Side-chain replacements in an antibody against a Bacteroidota protein

The target was a putative Se/S carrier protein-like domain-containing protein from Bacteroidota, possibly a single domain of it. Its site was largely helical, with neighbouring loop and strand residues. All structures and binding effects described here came from computation and would need confirming by experiment.

Target sequence: MKYFILIFESTHHSLKSEKLLTGLGIKFDIIPTPKEISSDCGMAIRINPALFDEQLVSSILNKNNITFHLHEKVYK

Starting antibody Fv: VH: QVQLVQSGAEVKKPGASVKVSCKASGYTFTIREINWVRQAPGQGLEWMGEIIFQLNEAYYDEKFQGRVTMTRDTSISTAYMELSRLRSDDTAVYYCARFYNGPGITKGYWGQGTTVTVSS VL: DIQMTQSPSFLSASVGDRVTITCRASQSVFKSLAWYQQKPEKAPKRLIYKADNLESGVPSRFSGSGSGTEFTLTISSLQPEDFATYYCQQLWGPYRTFGQGTKLEIK

A model of the two together, with the target as the first chain:
């Protein structure tokens, strides 16, 4: 099963993103940053791509000056 | 089926305001945004801004900041764009549109366009 | 602000030709790019989304490619109904910037 992982430069940005995604009604999880992803921030957001359009999410984050990286992760 | 139906053509004098409506229908949206795009005669497409219904937040292109207001009424699934202090170079066709896909929505939609003519 | 530049601005071709239109972004938009067709006095119609995904109901002779800053729309065998103006649009940044358009005339 494929998920998108949003990686942030800071906890402040991850919390701001959580608030924005909640306001959009997008379901997501707060997870520890996966070990295979290099990051200084230990918190990441995991989203099921079947439930949202990643272009809308990226646009909203960019409108709010949030620096992030989008990674795909496949779970068995 | 998603349809975007816009209000009719308008003729305005310089200095007036215009308010264009865009009624959306569709039962499968979980996230809704309406974009406004204009096209002057013989010219290209110009994005003006968008409103995100669930957030009730509008985002404008800098060119229109201070002259444009985008609003919505969720009870009738309608978005509005109001442009004030009209000039002759605001003469254009104004479109509402959806650009993003979502659950149950796999294509983009455009309204039929609303012609606004600004002349002395 | 991400600027989008299309090339060529004007193109004349014959039925059956392979046509290529390019779009350049001033900074990376990743795959957040769409292509539109607009016929005279009509609203635009989306052909391609996310750089290379064909919209439902669009003929398979249309295809998109690219990522980052360089993108291409291809019509593999031009048909008479393909006379139109074509636009690219980026959806990555805070704005939804369109290219200036490419007017395609059929000889």
């Amino acid at each position: 099963m494929k998920y998108f992982i949003l990686i942030f430069e800071s906890t402040h940005h991850s919390l701001k993103s959580e608030k924005l995604l909640t306001g959009l009604g997008i379901k997501f999880d707060i997870i520890p940053t996966p070990k295979e992803i290099s990051s200084d921030c230990g918190m990441a957001i995991r989203i099921n791509p079947a439930l949202f359009d990643e272009q809308l999410v990226s646009s909203i984050l960019n409108k709010n000056n949030i620096t992030f990286h989008l990674h795909e992760k496949v779970y068995k | 089926q998603v349809q975007l139906v816009q209000s009719g053509a308008e003729v305005k004098k310089p200095g007036a305001s215009v308010k264009v409506s865009c009624k959306a229908s569709g039962y499968t949206f979980t996230i809704r945004e309406i974009n406004w795009v204009r096209q002057a005669p013989g010219q290209g497409l110009e994005w003006m801004g968008e409103i995100i219904f669930q957030l009730n937040e509008a985002y404008y292109d800098e060119k229109f900041q201070g002259r444009v207001t985008m609003t919505r009424d969720t009870s009738i699934s309608t978005a509005y764009m109001e442009l004030s202090r009209l000039r002759s170079d605001d003469t254009a066709v104004y479109y509402c549109a959806r650009f993003y896909n979502g659950p149950g929505i796999t294509k983009g939609y455009w309204g039929q366009g609303t012609t606004v003519t600004v002349s002395s | 602000d991400i600027q989008m530049t299309q090339s060529p601005s004007f193109l004349s071709a014959s039925v059956g030709d392979r046509v290529t239109i390019t779009c350049r972004a001033s900074q990376s938009v990743f795959k957040s790019l769409a292509w539109y067709q607009q016929k005279p006095e009509k609203a635009p119609k989306r052909l391609i989304y996310k750089a290379d995904n064909l919209e439902s109901g669009v003929p398979s002779r249309f295809s998109g490619s690219g990522s980052g800053t360089e993108f291409t729309l291809t019509i593999s065998s031009l048909q008479p109904e393909d006379f139109a103006t074509y636009y690219c649009q980026q959806l990555w940044g805070p704005y939804r910037t369109f290219g200036q358009g490419t007017k395609l005339e059929i000889k």

The prefixes H: and L: mark the binder's heavy and light chains, and unprefixed residues belong to the target. Numbering is sequential along each chain.

At the outset, the heavy-chain loops met the target's nonpolar Leu24, Leu51, Leu56 and Ile60, while the light chain reached Gln55, Ser58, Asn62 and Phe68. Salt bridges joined H:Glu50 to Lys63, and L:Lys50 to Asp53 and Glu54. Each step modified the best design so far and was judged against it.

Step 1 tried H:L55D, which by the model's reckoning made a far weaker binder than the start. In CDR-H2, H:Leu55 had rested against Gly23 and Leu24. The variant could not be placed reliably on the target, but a charged aspartate, which prefers water, was probably ill suited to this nonpolar patch.

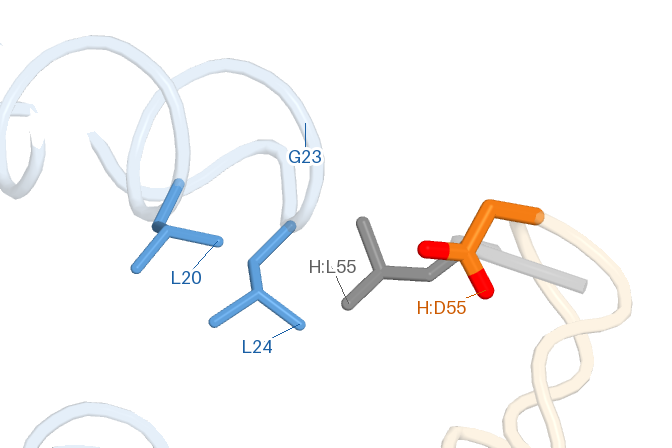
H:L55D laid onto the earlier design's pose, with the old side chain gray, the new one orange, and target Leu20, Gly23 and Leu24 blue. Dashes in these pictures mark polar contacts in a single prediction; a bond that most other predictions lack is treated as absent in the text.

Step 2 combined H:I31R and H:I52Y, and with these the binder was predicted to bind far less avidly. H:Ile31 in CDR-H1 had no consistent partner, whereas H:Ile52 in CDR-H2 lay against Ile60. A bulkier tyrosine may have crowded that contact, although without a dependable pose or separate variants, neither replacement could be singled out.

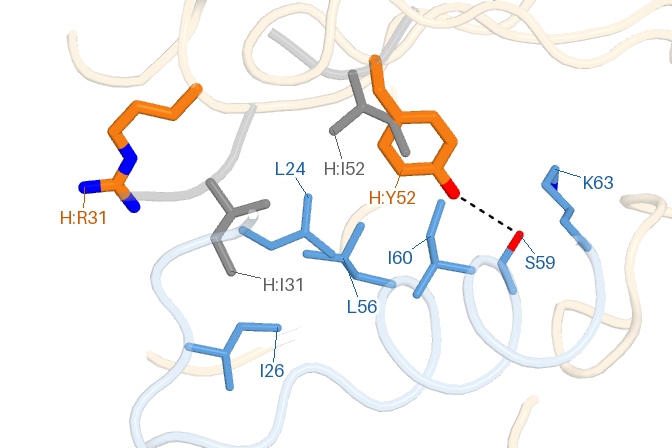
H:I52Y and H:I31R, shown with target residues including Leu56, Ile60 and Lys63.

Step 3 introduced L:S32Q and L:W92T, in whose presence the binder's hold was expected to loosen. L:Ser32 in CDR-L1 had touched Gln55, and L:Trp92 in CDR-L3 had covered Ser58 and Phe68 while making a backbone hydrogen bond to Asn62. The new arrangement was uncertain. Losing the broad indole ring was a plausible cost, but the glutamine may also have contributed.

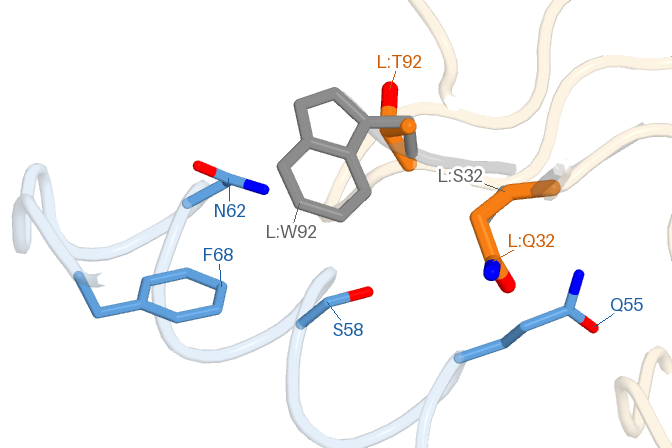
L:W92T and L:S32Q laid onto the earlier design's pose, with target Gln55, Ser58, Asn62 and Phe68.

Step 4 made H:P103L in CDR-H3, and the model rated this variant a weaker binder than the start. H:Pro103 had leaned on Leu51, and no trustworthy pose emerged with leucine. Both are nonpolar, so proline's compact shape or its restraint of the loop may have mattered. The starting design remained the best so far.

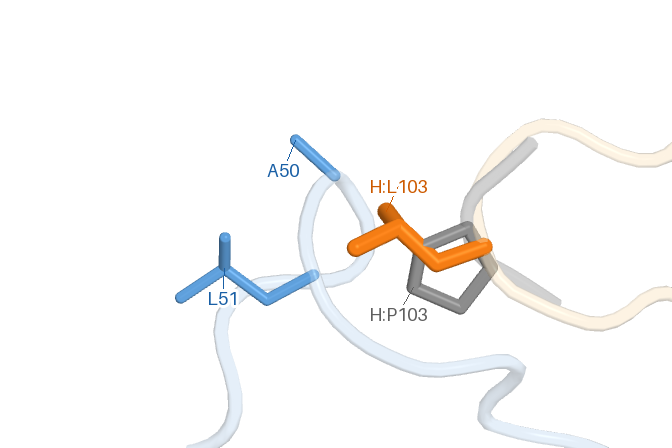
H:P103L beside target Ala50 and Leu51.

Step 5 paired L:S32Y with L:R96F, and with them the binder was predicted to bind more avidly. L:Tyr32 kept the Gln55 contact and also lay against Glu54, hydrogen bonding to it. In CDR-L3, L:Arg96 had hydrogen bonded to Ser59 but sat near the likewise positive Lys63, whereas neutral L:Phe96 simply rested on Ser59. Nearby, L:Lys31 gained a salt bridge to Glu54 and L:Trp92 settled against Asn62, while L:Lys50 left Gln55. Added aromatic contact and relief of charge repulsion could each have helped, and both replacements were carried forward.

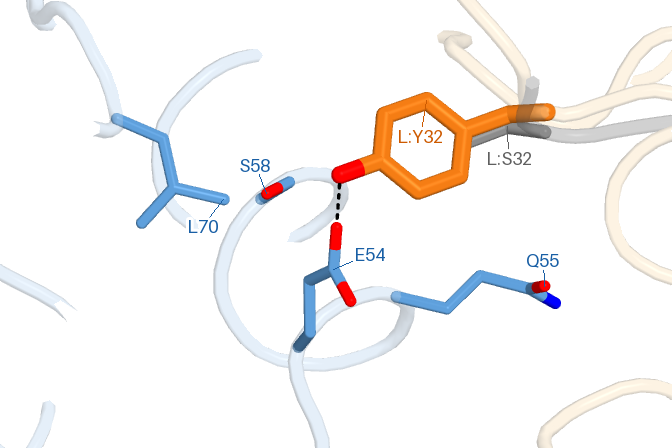
L:S32Y with target Glu54, Gln55, Ser58 and Leu70.

Step 6 added H:F99M in CDR-H3, and provided it was present, the modelled hold tightened. H:Phe99 had made a backbone hydrogen bond to Gln55, which the methionine only grazed. Elsewhere, H:Tyr59 gained a hydrogen bond to Asn64. The local contacts did not explain the gain, though a flexible side chain may have let the loops settle differently. The replacement was kept.

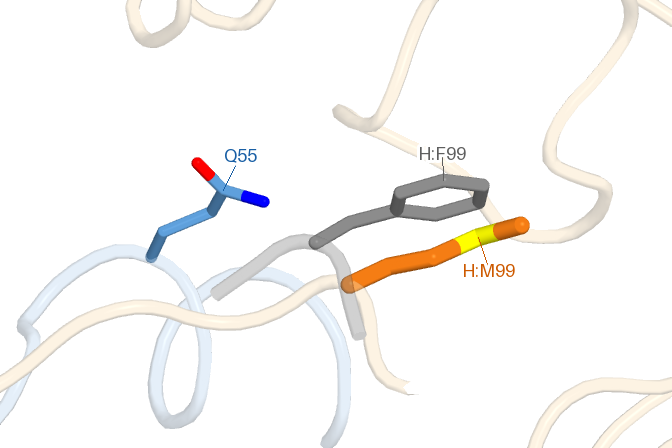
H:F99M near target Gln55.

Step 7 tested H:Y59H with L:K31N, giving a weaker binder than the best design so far by the model's estimate. In CDR-H2, H:His59 still touched Lys63 but lacked the tyrosine's hydrogen bond to Asn64, and in CDR-L1, L:Asn31 gave up the salt bridge to Glu54. L:Pro94 also lost its backbone hydrogen bond to Lys63. New contacts from L:Tyr32 to Ser58 and L:Phe96 to Lys63 apparently did not compensate, and the pair was dropped.

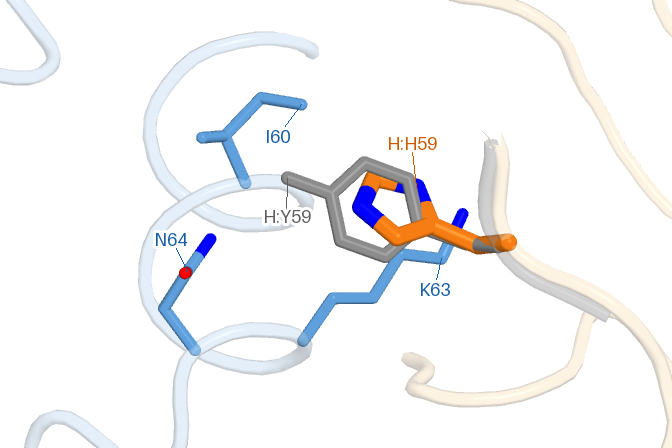
H:Y59H with target Ile60, Lys63 and Asn64.

Step 8 brought in H:N101M and L:Y32L, with which the binder was expected to bind less avidly. In CDR-H3, the backbone hydrogen bond from H:Asn101 to Asp53 gave way to a methionine contact with Gln55. L:Leu32 still met Gln55, but L:Lys50 lost its salt bridge to Glu54. Two nonpolar side chains may have been a poorer match for this acidic stretch, and neither was kept.

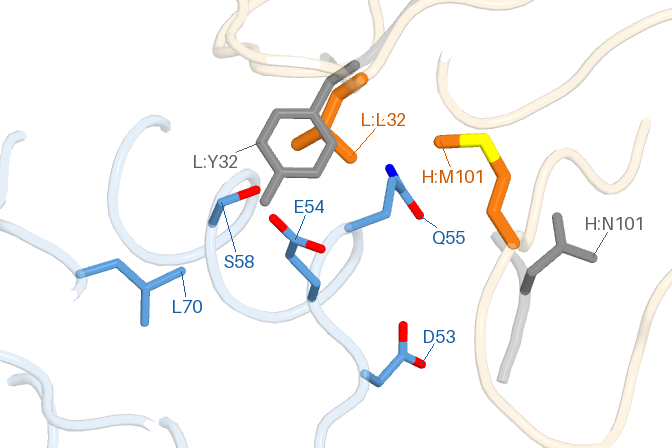
L:Y32L and H:N101M with target residues including Asp53, Glu54 and Gln55.

Step 9 joined H:Y59I to L:Y32G, and when both were present the predicted hold loosened greatly. H:Tyr59 had engaged Lys63 and Asn64, and L:Tyr32 had covered Gln55. The variant's position on the target was unresolved, but removing an aromatic ring from each chain probably took away support in two places at once. Both tyrosines stayed.

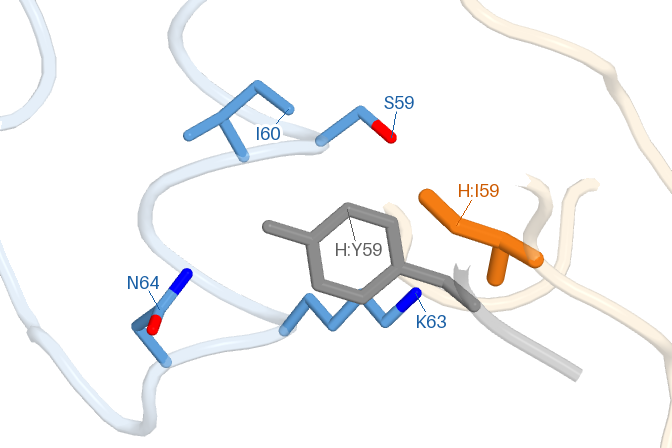
H:Y59I with target Ser59, Ile60, Lys63 and Asn64.

Step 10 changed CDR-H3 through H:Y100N and H:P103M, a variant the model reckoned far weaker than the best design so far. H:Tyr100 had spanned Gln55, Leu56 and Ser59, hydrogen bonding to the serine, whereas asparagine touched only Asp53. H:Pro103 had fitted against Leu51 and Phe52, while methionine merely brushed Ala50 and Leu51. The salt bridge from L:Lys50 to Asp53 also disappeared. The loop seemed to have lost its close fit, and the variant was set aside.

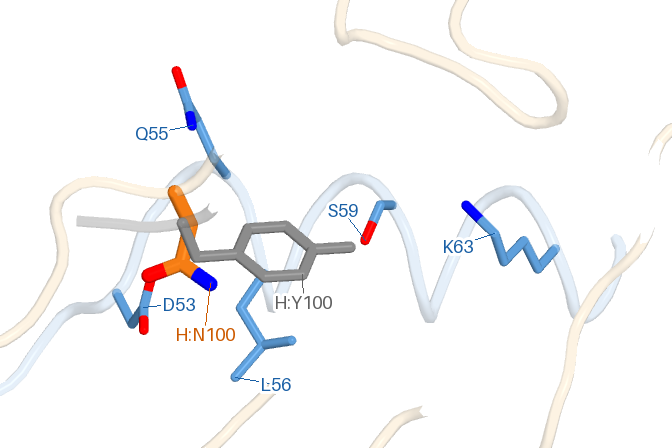
H:Y100N with target residues including Asp53, Gln55, Leu56 and Ser59.

Step 11 tried H:Y100T and L:K50N, and with these the binder was computed to bind less avidly. H:Thr100 contacted Asp53 and Leu56 but no longer Gln55 or Ser59. In CDR-L2, L:Asn50 only skimmed Gln55, where lysine had paired with Asp53 and Glu54. Shorter reach and lost charge pairing probably outweighed new hydrogen bonds from L:Tyr32 to Ser58 and L:Leu91 to Gln55. Neither replacement went forward.

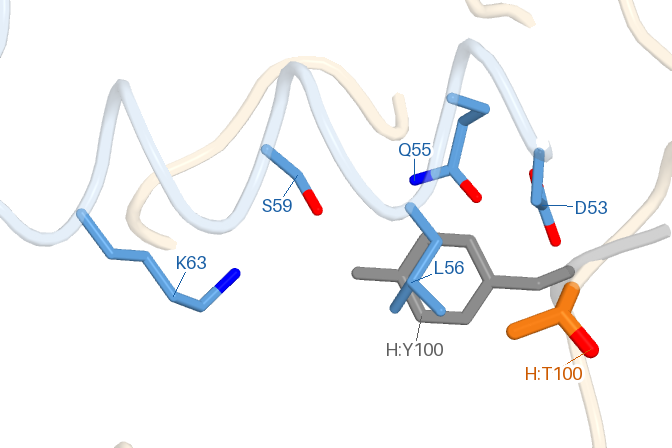
H:Y100T with target residues including Asp53, Gln55, Leu56 and Ser59.

Step 12 placed L:P94K in CDR-L3, and with it present the binder's hold was predicted to tighten. L:Lys94 retained the backbone hydrogen bond to Lys63 and added a hydrogen bond to Asn65. It no longer lay against Lys63 as proline had, but the framework residue H:Trp47 now did. A long, polar side chain seemed to suit the loop around Asn65, and the replacement was adopted.

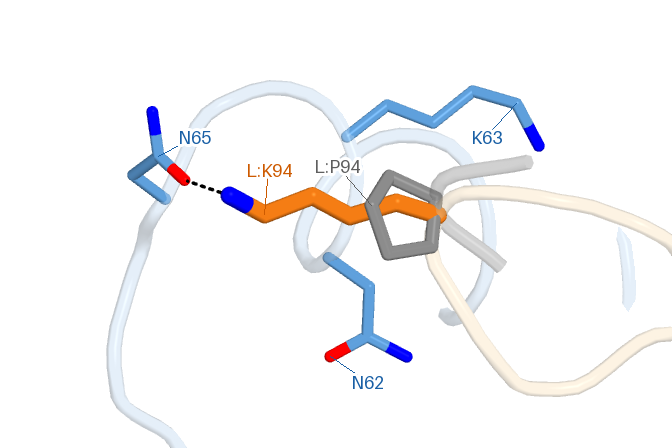
L:P94K with target Asn62, Lys63 and Asn65.

Step 13 made H:E50L in CDR-H2, which the model judged a weaker binder than the best design so far. Leucine still touched Lys63 but could not form the glutamate's salt bridge. L:Gly93 gained a backbone hydrogen bond to Lys63, and H:Pro103 lost contact with Leu51. This single replacement suggested that nonpolar contact could not stand in for the negative charge, and H:Glu50 remained.

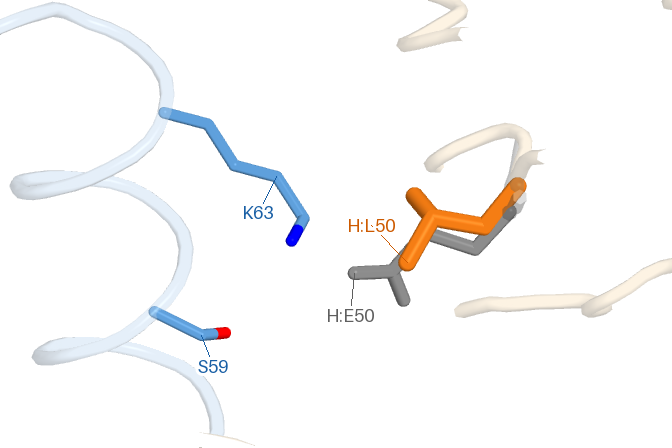
H:E50L beside target Ser59 and Lys63.

Step 14 introduced H:G102Q in CDR-H3, with which the binder was expected to bind much as before. Glycine had made only a glancing contact with Asp53, and glutamine found no lasting partner, though L:Lys31 formed a salt bridge with Glu54. The position appeared to have room for a side chain without profiting from this one, and the glycine was retained.

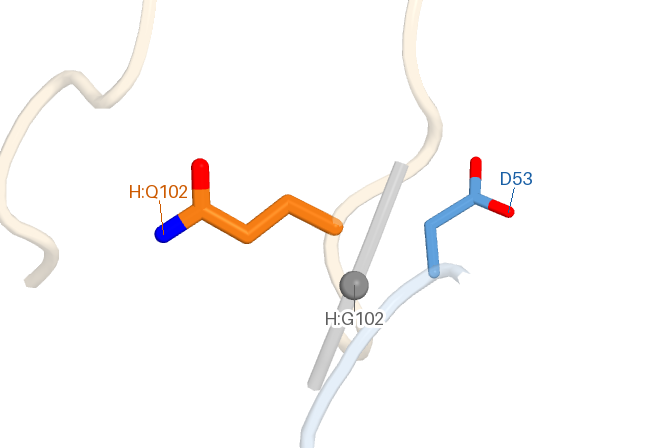
H:G102Q near target Asp53.

Step 15 tested H:Y59Q, and in its presence the computed hold loosened sharply. Glutamine still touched Lys63 but missed the hydrogen bond to Asn64. H:Trp47 also parted from Lys63, H:Ile52 from Ile60, and H:Arg32 from the backbone of Leu24, while the light chain gained contacts with Gln55 and Glu72. The tyrosine may therefore have braced its neighbours, consistent with the paired variants that carried histidine or isoleucine here. It stayed in place.

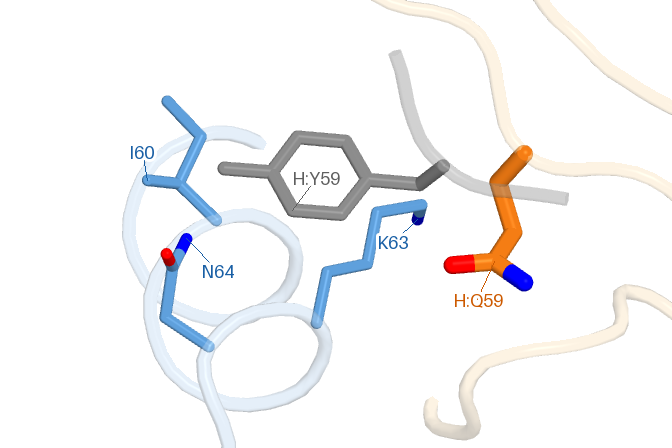
H:Y59Q with target Ile60, Lys63 and Asn64.

The best design overall came from step 12 and carried H:F99M, L:S32Y, L:P94K and L:R96F. It was predicted to bind far better than the start, with moderate confidence in its modelled interface.

Final design: VH: QVQLVQSGAEVKKPGASVKVSCKASGYTFTIREINWVRQAPGQGLEWMGEIIFQLNEAYYDEKFQGRVTMTRDTSISTAYMELSRLRSDDTAVYYCARMYNGPGITKGYWGQGTTVTVSS VL: DIQMTQSPSFLSASVGDRVTITCRASQSVFKYLAWYQQKPEKAPKRLIYKADNLESGVPSRFSGSGSGTEFTLTISSLQPEDFATYYCQQLWGKYFTFGQGTKLEIK

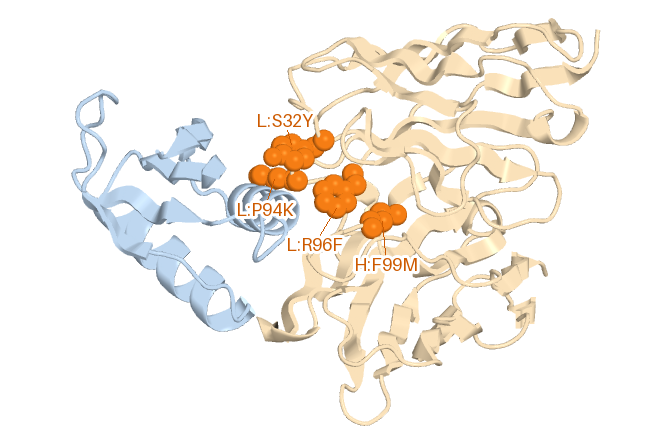
The whole final complex, with the target pale blue, the binder pale orange, and side chains that differ from the start as orange spheres.

Taken together, the predictions favored aromatic side chains along the target's helix from Glu54 to Asn64. The clearest case was H:Tyr59 at Lys63 and Asn64. Paired replacements also pointed to H:Tyr100 across Gln55, Leu56 and Ser59, L:Tyr32 at Glu54 and Gln55, L:Trp92 at Ser58, Asn62 and Phe68, and L:Phe96 at Ser59. Complementary charges were favored at either end, with H:Glu50 facing Lys63 and, less directly shown, L:Lys50 facing Asp53 and Glu54.

Around these, the model preferred nonpolar H:Leu55 at Leu24, compact H:Pro103 at Leu51, probably H:Ile52 at Ile60, flexible H:Met99, and the long hydrogen bond donor L:Lys94 near Asn65. The predictions argued against putting an acid on the Leu24 patch, shrinking the aromatics that covered the helix, removing the salt bridges at its ends and, more tentatively, placing an arginine close to the charge of Lys63.